Varying an antibody Fv against a PemK/MazF family toxin

The surface this antibody Fv covers is a patch of strands and adjoining loops on a type II toxin-antitoxin system PemK/MazF family toxin from Lactobacillaceae. It presents aromatic side chains alongside acidic and basic ones.

Target sequence: MTKDIPQQGDLIWIDSEPHAGHEYGGHNPDSSNTFRPLLVVSDKAYNQRTGMIVGFPITHATKIKAPFQITLSSHKIEGHVILTGLLGYDYVAGSGKIVDHVNAAELAQALTAIKDIFGFFD

Starting Fv: VH: QVQLVQSGAEVKKPGASVKVSCKASGYTFTKYLMHWVRQAPGQGLEWMGRIIIYGGYTKYAPRLQDRVTMTRDTSTSTVYMELSSLRSEDTAVYYCARAEIRGIDYWGQGTTVTVSS VL: DVVMTQSPLSLPVTLGQPASISCKSSQSLEKERVKTDLNWFQQRPGQSPRRLIYEVSNRASGVPDRFSGSGSGTDFTLKISRVEAEDVGVYYCMQDQQDPDTFGQGTRLEIK

Backbone model:
């Protein structure tokens, strides 16, 4: 086991090969691909204990409304973080690679979206 | 047996466009991505960009992004690279190169594009 | 853009002797928890490039163990422990860490 454990703010590629995964939001073997870009938002301790990660997908689609995306433009993974598409993945069982990190401002935006999704108060 | 077979040599005039094809076989086409790399005569390698086959997502070298377009056709397992507004400095051998998650692992045979008046 | 600088650009070597090729990046390729995407390719005369080394030190399938890669930060090295006639060609380093991907200028290895 030579995989590093992802932590909050990591930008990763993850393999979404068709099999019985534990991905949040369902699994569709017919639409799987080799590279799925994610922004990890689950804590490192959670990720390490469970072998799972939780993150937002990243796409080049241009029709996402402003409050539901974060635009990444100076990282190895670029595009739009889809704040309405929170997903869970079995990172240990999958093939994955950490390729970059978001900055503090970008992470703060993503974590605010988590608070909004779950109705957490300030 | 992974194979990447590219289209044949092209001779073009300045200002024209060229479209090079790269037909993949021997692997699951949609599980990988494809780079394009060119090599001017007697020169080194220059990265032009990449395409993620599944979604068609592209990233281009900034020097070329206004002139290059990469596409794919999953029904024929073929990737295309089109370079417009050709100049003499675009004379080169153009390679497609497959990448797995750790990097480029196979290269096509190359396609010579000659731009001359 | 990350500039990759190879040295030497021309490397005449006696058969059976070691060879060493340096590749330096204009900025560090180190990033916390990210494996360094520093690659080496070989291009034999008249052929397409082929994969030699990925992630600094991993030999690709079918690459003889006389080839090894090492380095970190900005300084990377490809070594051939005993040069054979079939090793003639041009060697390129490439970083795939930061867009755009960039290659070194190449090092031409010759038998003298």

All structures and outcomes here are computed predictions rather than measurements. Binder residues carry H: or L: for the heavy or light chain, and target residues have no prefix. Numbering runs sequentially along each chain and follows no antibody scheme.

At the start, the heavy chain lies against W13 and F35, CDR-L1 meets Q7, D10 and the strand from I98 to H101, and acidic light-chain residues pair with K76 and K97. Each design is built on and compared with the reference, meaning the best design so far.

The H:K31Y + H:Y54H variant is predicted to be far less able to bind the target. In the reference, H:K31 in CDR-H1 grazes T34 and F35, while H:Y54 in CDR-H2 rests against S31. The variant cannot be placed reliably on the target, so its contacts offer no explanation, and neither change can be blamed alone. Both are dropped.

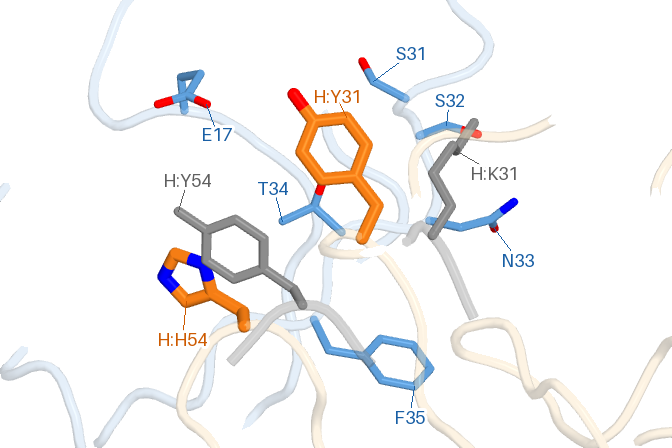
H:K31Y + H:Y54H near S31, T34 and F35, with old side chains in gray, new ones in orange and target residues in blue. The close-ups each come from a single predicted structure, whose polar contacts are dashed; only those that persist from model to model count as bonds in the text.

The expected consequence of L:R33Y is greatly weakened binding. This CDR-L1 arginine forms a salt bridge with D10, hydrogen bonds to H101 and lies against Q7. The variant has no dependable pose, but a neutral tyrosine cannot supply the charge that pairs with D10, a likely reason for the loss. The arginine stays.

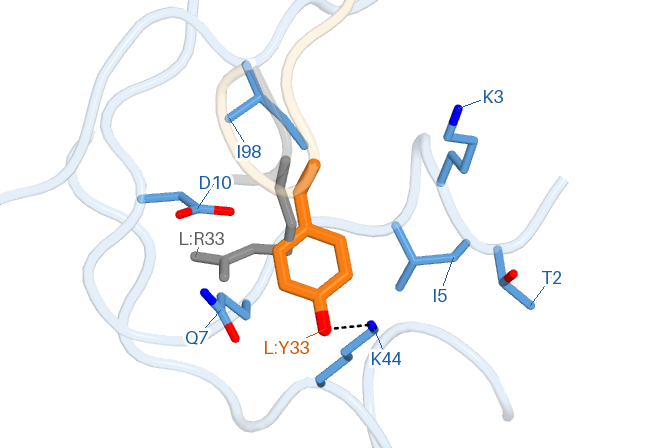
L:R33Y with target residues Q7, D10 and K44.

Adding L:E32Y should make binding much tighter. The glutamate, also in CDR-L1, holds H101 only through a backbone hydrogen bond. Tyrosine packs against H101 and hydrogen bonds to Q7, so the gain plausibly comes from a side chain with both a broad ring and a polar tip. Elsewhere, L:R33 and H:R102 gain hydrogen bonds to the backbones of I5 and G96 respectively, while those from L:R33 to H101 and H:I101 to K97 disappear. This design becomes the reference.

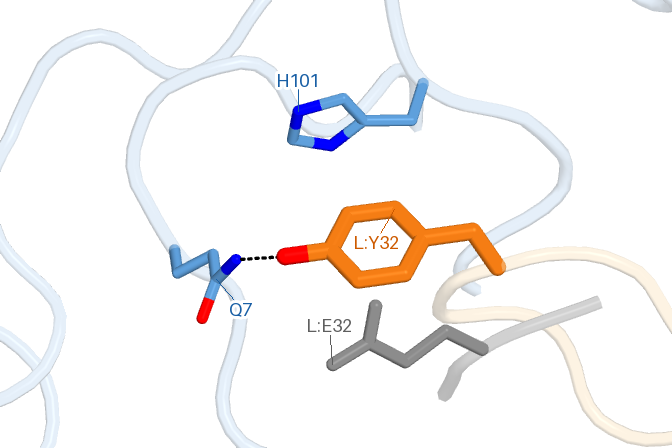
L:E32Y beside Q7 and H101.

When H:K59R + L:D96Y is applied, the hold on the target should weaken sharply. H:K59 in CDR-H2 forms a salt bridge with E78, and L:D96 in CDR-L3 hydrogen bonds to K76 through its backbone. Arginine keeps the charge but alters the geometry, while tyrosine puts bulk in place of an acid near K76. Either could matter, and no trustworthy pose emerges to distinguish them. The reference stands.

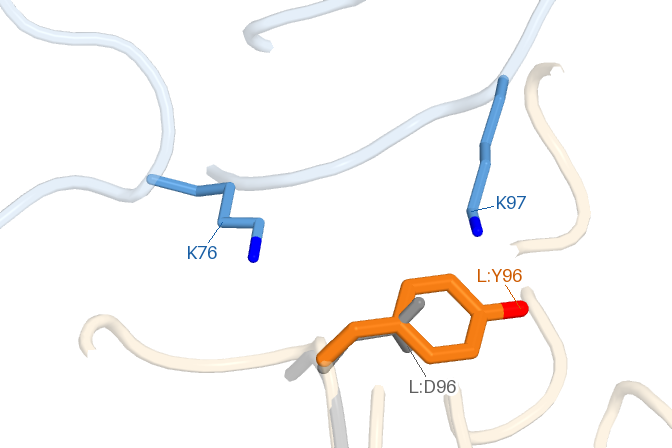
L:D96Y near K76 and K97, with the variant laid onto the earlier design's pose.

The computed effect of H:Y32N + L:K31W on binding is strongly unfavorable. H:Y32 in CDR-H1 only brushes F35, whereas L:K31 in CDR-L1 lies against D100 and forms a salt bridge with it. Losing that charge pair is a plausible cause, but the changes come together and the variant's placement is uncertain. Neither is kept.

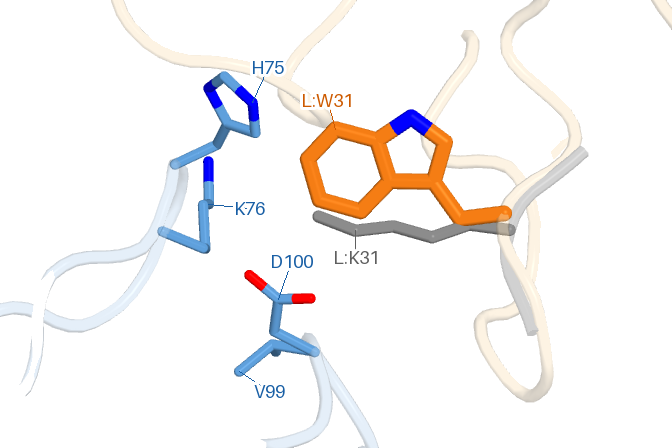
L:K31W with target residues V99 and D100.

The L:R33A variant is expected to leave the binder far less able to hold the target. In the reference, the arginine pairs with D10, hydrogen bonds to Q7 and the I5 backbone, and packs against H101. Alanine yields no reliable pose. It would remove a possible repulsion from nearby K44, but that apparently counts for little beside the contacts given up. The change is rejected.

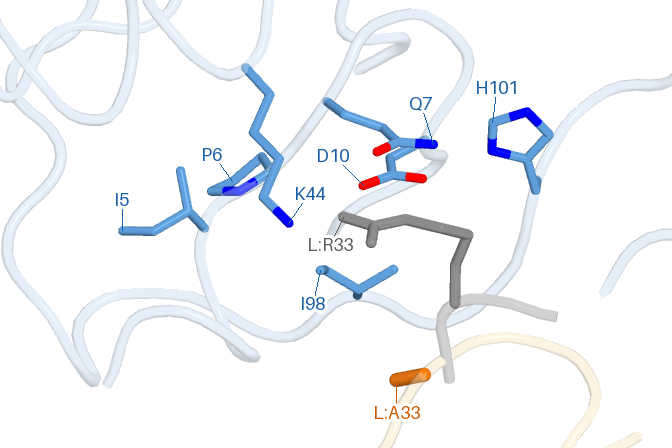
L:R33A laid onto the earlier design's pose, among I5, Q7, D10, K44 and H101.

The predicted consequence of H:I52L + L:Y32L is weakened binding. In CDR-H2, leucine settles against F35, which the isoleucine only skims. In CDR-L1, leucine loses tyrosine's bond to Q7 and its packing on H101, leaving a backbone hydrogen bond to H101. Neighboring L:R33 trades its bond to I5 for one to H101. The light-chain losses probably outweigh the gains, although this pair does not isolate them, and the reference is unchanged.

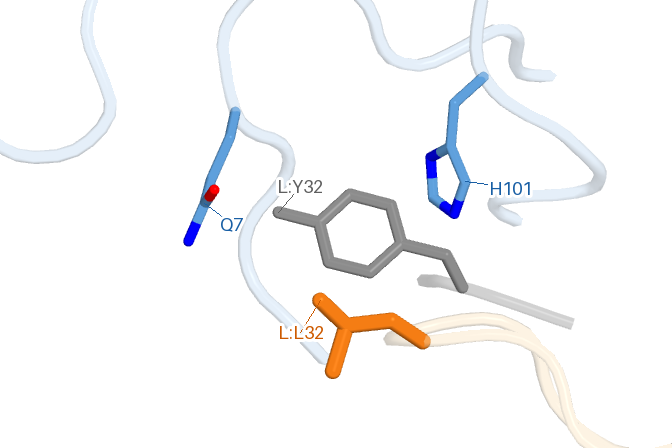
L:Y32L beside Q7 and H101.

Adding H:G55D should leave binding about the same. The CDR-H2 glycine has no consistent partner, while aspartate hydrogen bonds to H60 in a target loop. H:K31 also gains a salt bridge with D15, and H:Y54 loses contact with N33. New polar contacts need not bring a net benefit, perhaps because the groups must shed water to form them. The change is not carried forward.

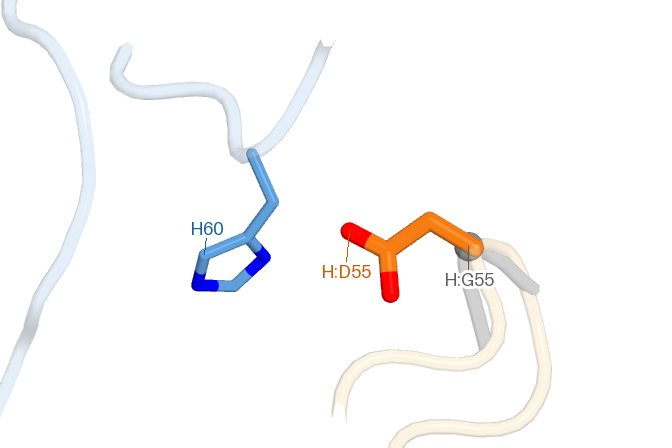
H:G55D near H60, with the old binder laid onto the new pose.

When L:Q97Y is applied, binding should weaken greatly. At this CDR-L3 position, glutamine and tyrosine both make only glancing contact with K76, so the contacts do not explain the result. The glutamine stays.

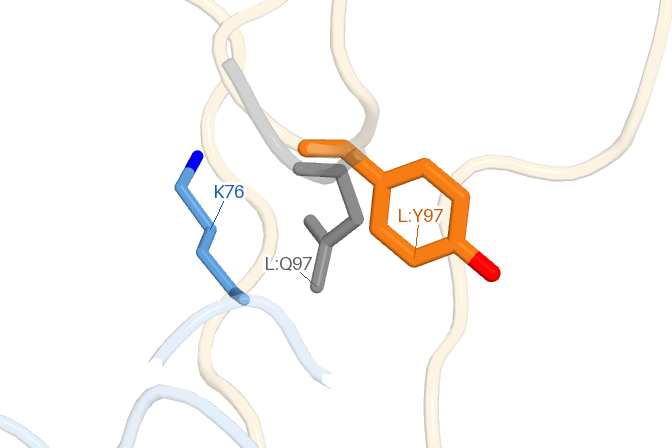
L:Q97Y beside K76.

The modelled effect of L:Y32R on binding is strongly unfavorable. Like glutamate and leucine here, arginine makes just a backbone hydrogen bond to H101, without tyrosine's packing or its bond to Q7. L:R33 also loses its bond to I5 and its packing against D10. This single change supports the inference that tyrosine both engages the target and helps position its neighbor, and the reference keeps it.

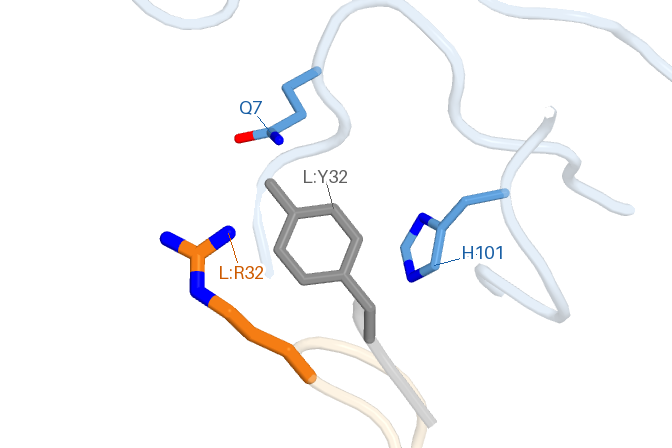
L:Y32R beside Q7 and H101.

The H:L33F + L:D101Q variant is predicted to be better able to bind the target. In CDR-H1, leucine contacts only F35, while the larger phenylalanine reaches both W13 and F35, a natural fit for an aromatic patch. In CDR-L3, glutamine gives up the aspartate's salt bridge with K76 and finds no lasting partner. Meanwhile, H:R50 is no longer close to the like charge of K76, and H:K31 gains contacts with D15, N33 and F35. Better aromatic packing is a plausible explanation, but neither change is tested alone. Both enter the new reference.

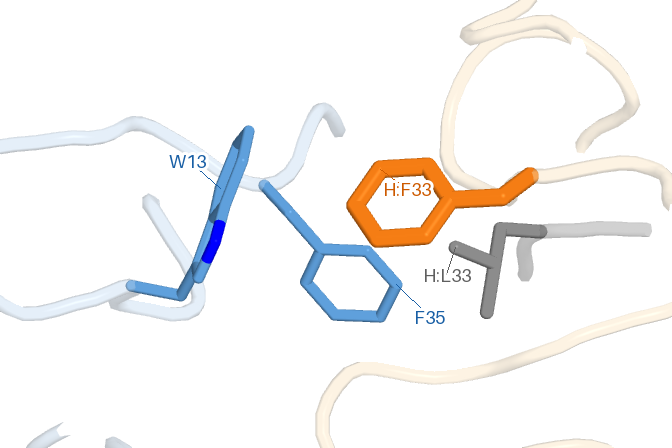
H:L33F with target residues W13 and F35.

The expected consequence of H:K31R + H:A99S is much weaker binding. Arginine preserves the lysine's salt bridge with D15 and contact with F35 but loses N33 and T34. In CDR-H3, serine lacks alanine's faint touch on F35. H:Y32, H:F33 and H:E100 all stop packing against F35, suggesting that the pair disturbs the fit around this ring. Both changes are dropped.

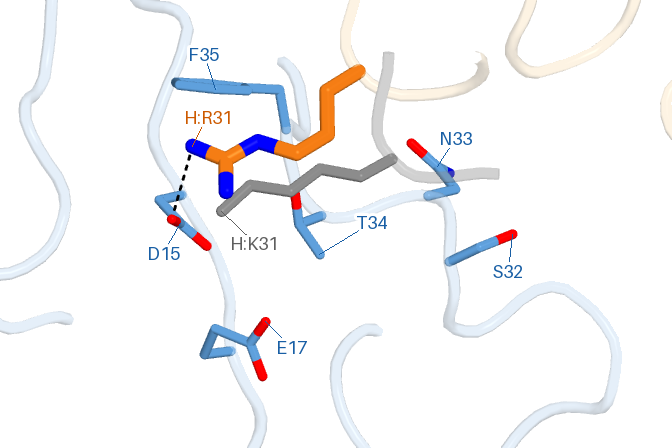
H:K31R among D15, N33, T34 and F35.

Adding H:Y57T should make binding weaker. The CDR-H2 tyrosine spans H60 and A61, whereas threonine reaches only H60, and H:R102 loses a hydrogen bond to the G94 backbone. The shorter side chain probably covers too little of this loop, and tyrosine is retained.

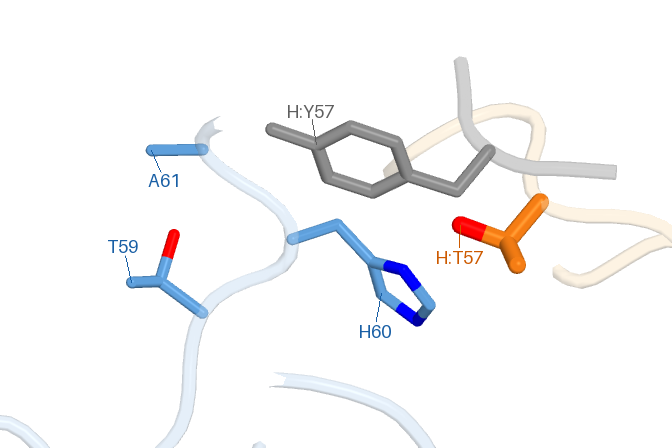
H:Y57T beside T59, H60 and A61.

When L:D96Y + L:D99N is applied, the hold on the target should weaken sharply. Both CDR-L3 aspartates form salt bridges with K76 in the reference. Tyrosine keeps only the backbone hydrogen bond, and asparagine bonds to E78 instead. The pose shifts, and although L:D37 picks up K76, the heavy chain loses packing on W13 and F35. The acids may therefore help set the orientation of the whole Fv. The reference stands.

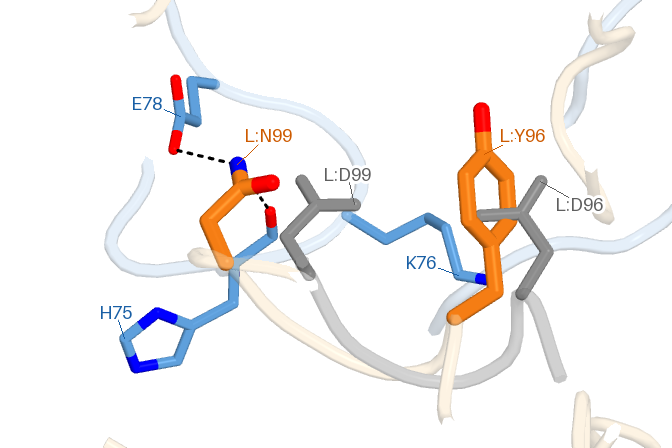
L:D96Y + L:D99N near H75, K76 and E78.

The computed effect of L:D99L on binding is strongly unfavorable. The salt bridge with K76 disappears, and leucine makes no stable contact in its place. Because this change comes alone, it points more directly to the value of an acid here. The aspartate stays.

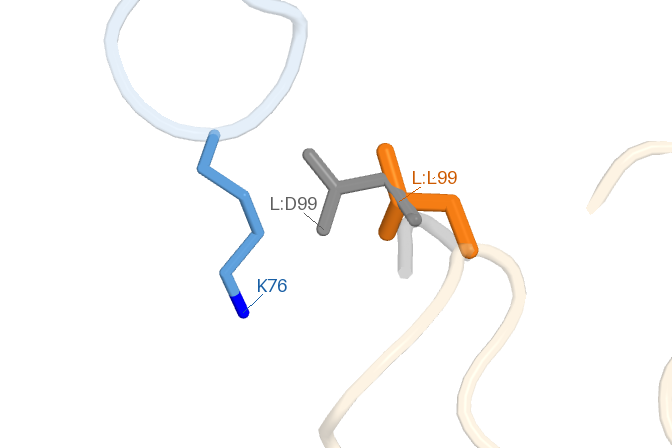
L:D99L beside K76.

The best design overall carries L:E32Y + H:L33F + L:D101Q. It is predicted to bind far better than the start, with moderate confidence in the modelled interface.

Final Fv: VH: QVQLVQSGAEVKKPGASVKVSCKASGYTFTKYFMHWVRQAPGQGLEWMGRIIIYGGYTKYAPRLQDRVTMTRDTSTSTVYMELSSLRSEDTAVYYCARAEIRGIDYWGQGTTVTVSS VL: DVVMTQSPLSLPVTLGQPASISCKSSQSLEKYRVKTDLNWFQQRPGQSPRRLIYEVSNRASGVPDRFSGSGSGTDFTLKISRVEAEDVGVYYCMQDQQDPQTFGQGTRLEIK

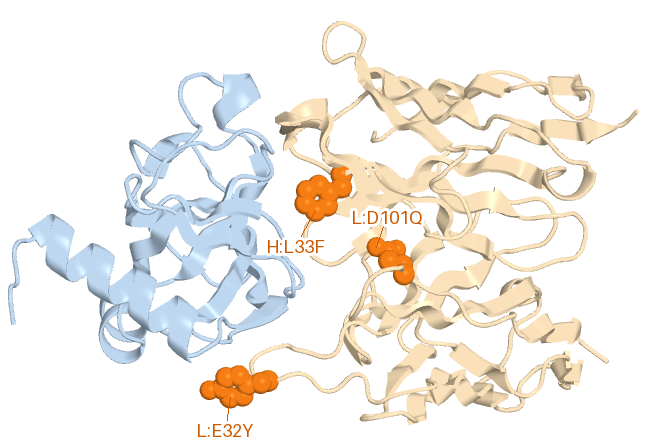
The final complex, with the target in pale blue, the binder in pale orange and side chains that differ from the start as orange spheres.

Against this target, the predictions favor tyrosine at L:32 to engage Q7 and H101, arginine at L:33 to pair with D10, and an acid at L:99 facing K76. They also prefer tyrosine to threonine at H:57, over H60 and A61. Evidence from paired changes is less direct, but supports phenylalanine at H:33 against W13 and F35, lysines at H:31 and L:31 facing D15 and D100 respectively, and aspartate at L:96. The acid at L:101 appears dispensable, at least alongside H:L33F. The predictions argue against removing the other charge partners, loosening the packing around F35, or treating aromatic residues as a general remedy: tyrosine is favored at L:32 but strongly disfavored at L:33 and L:97.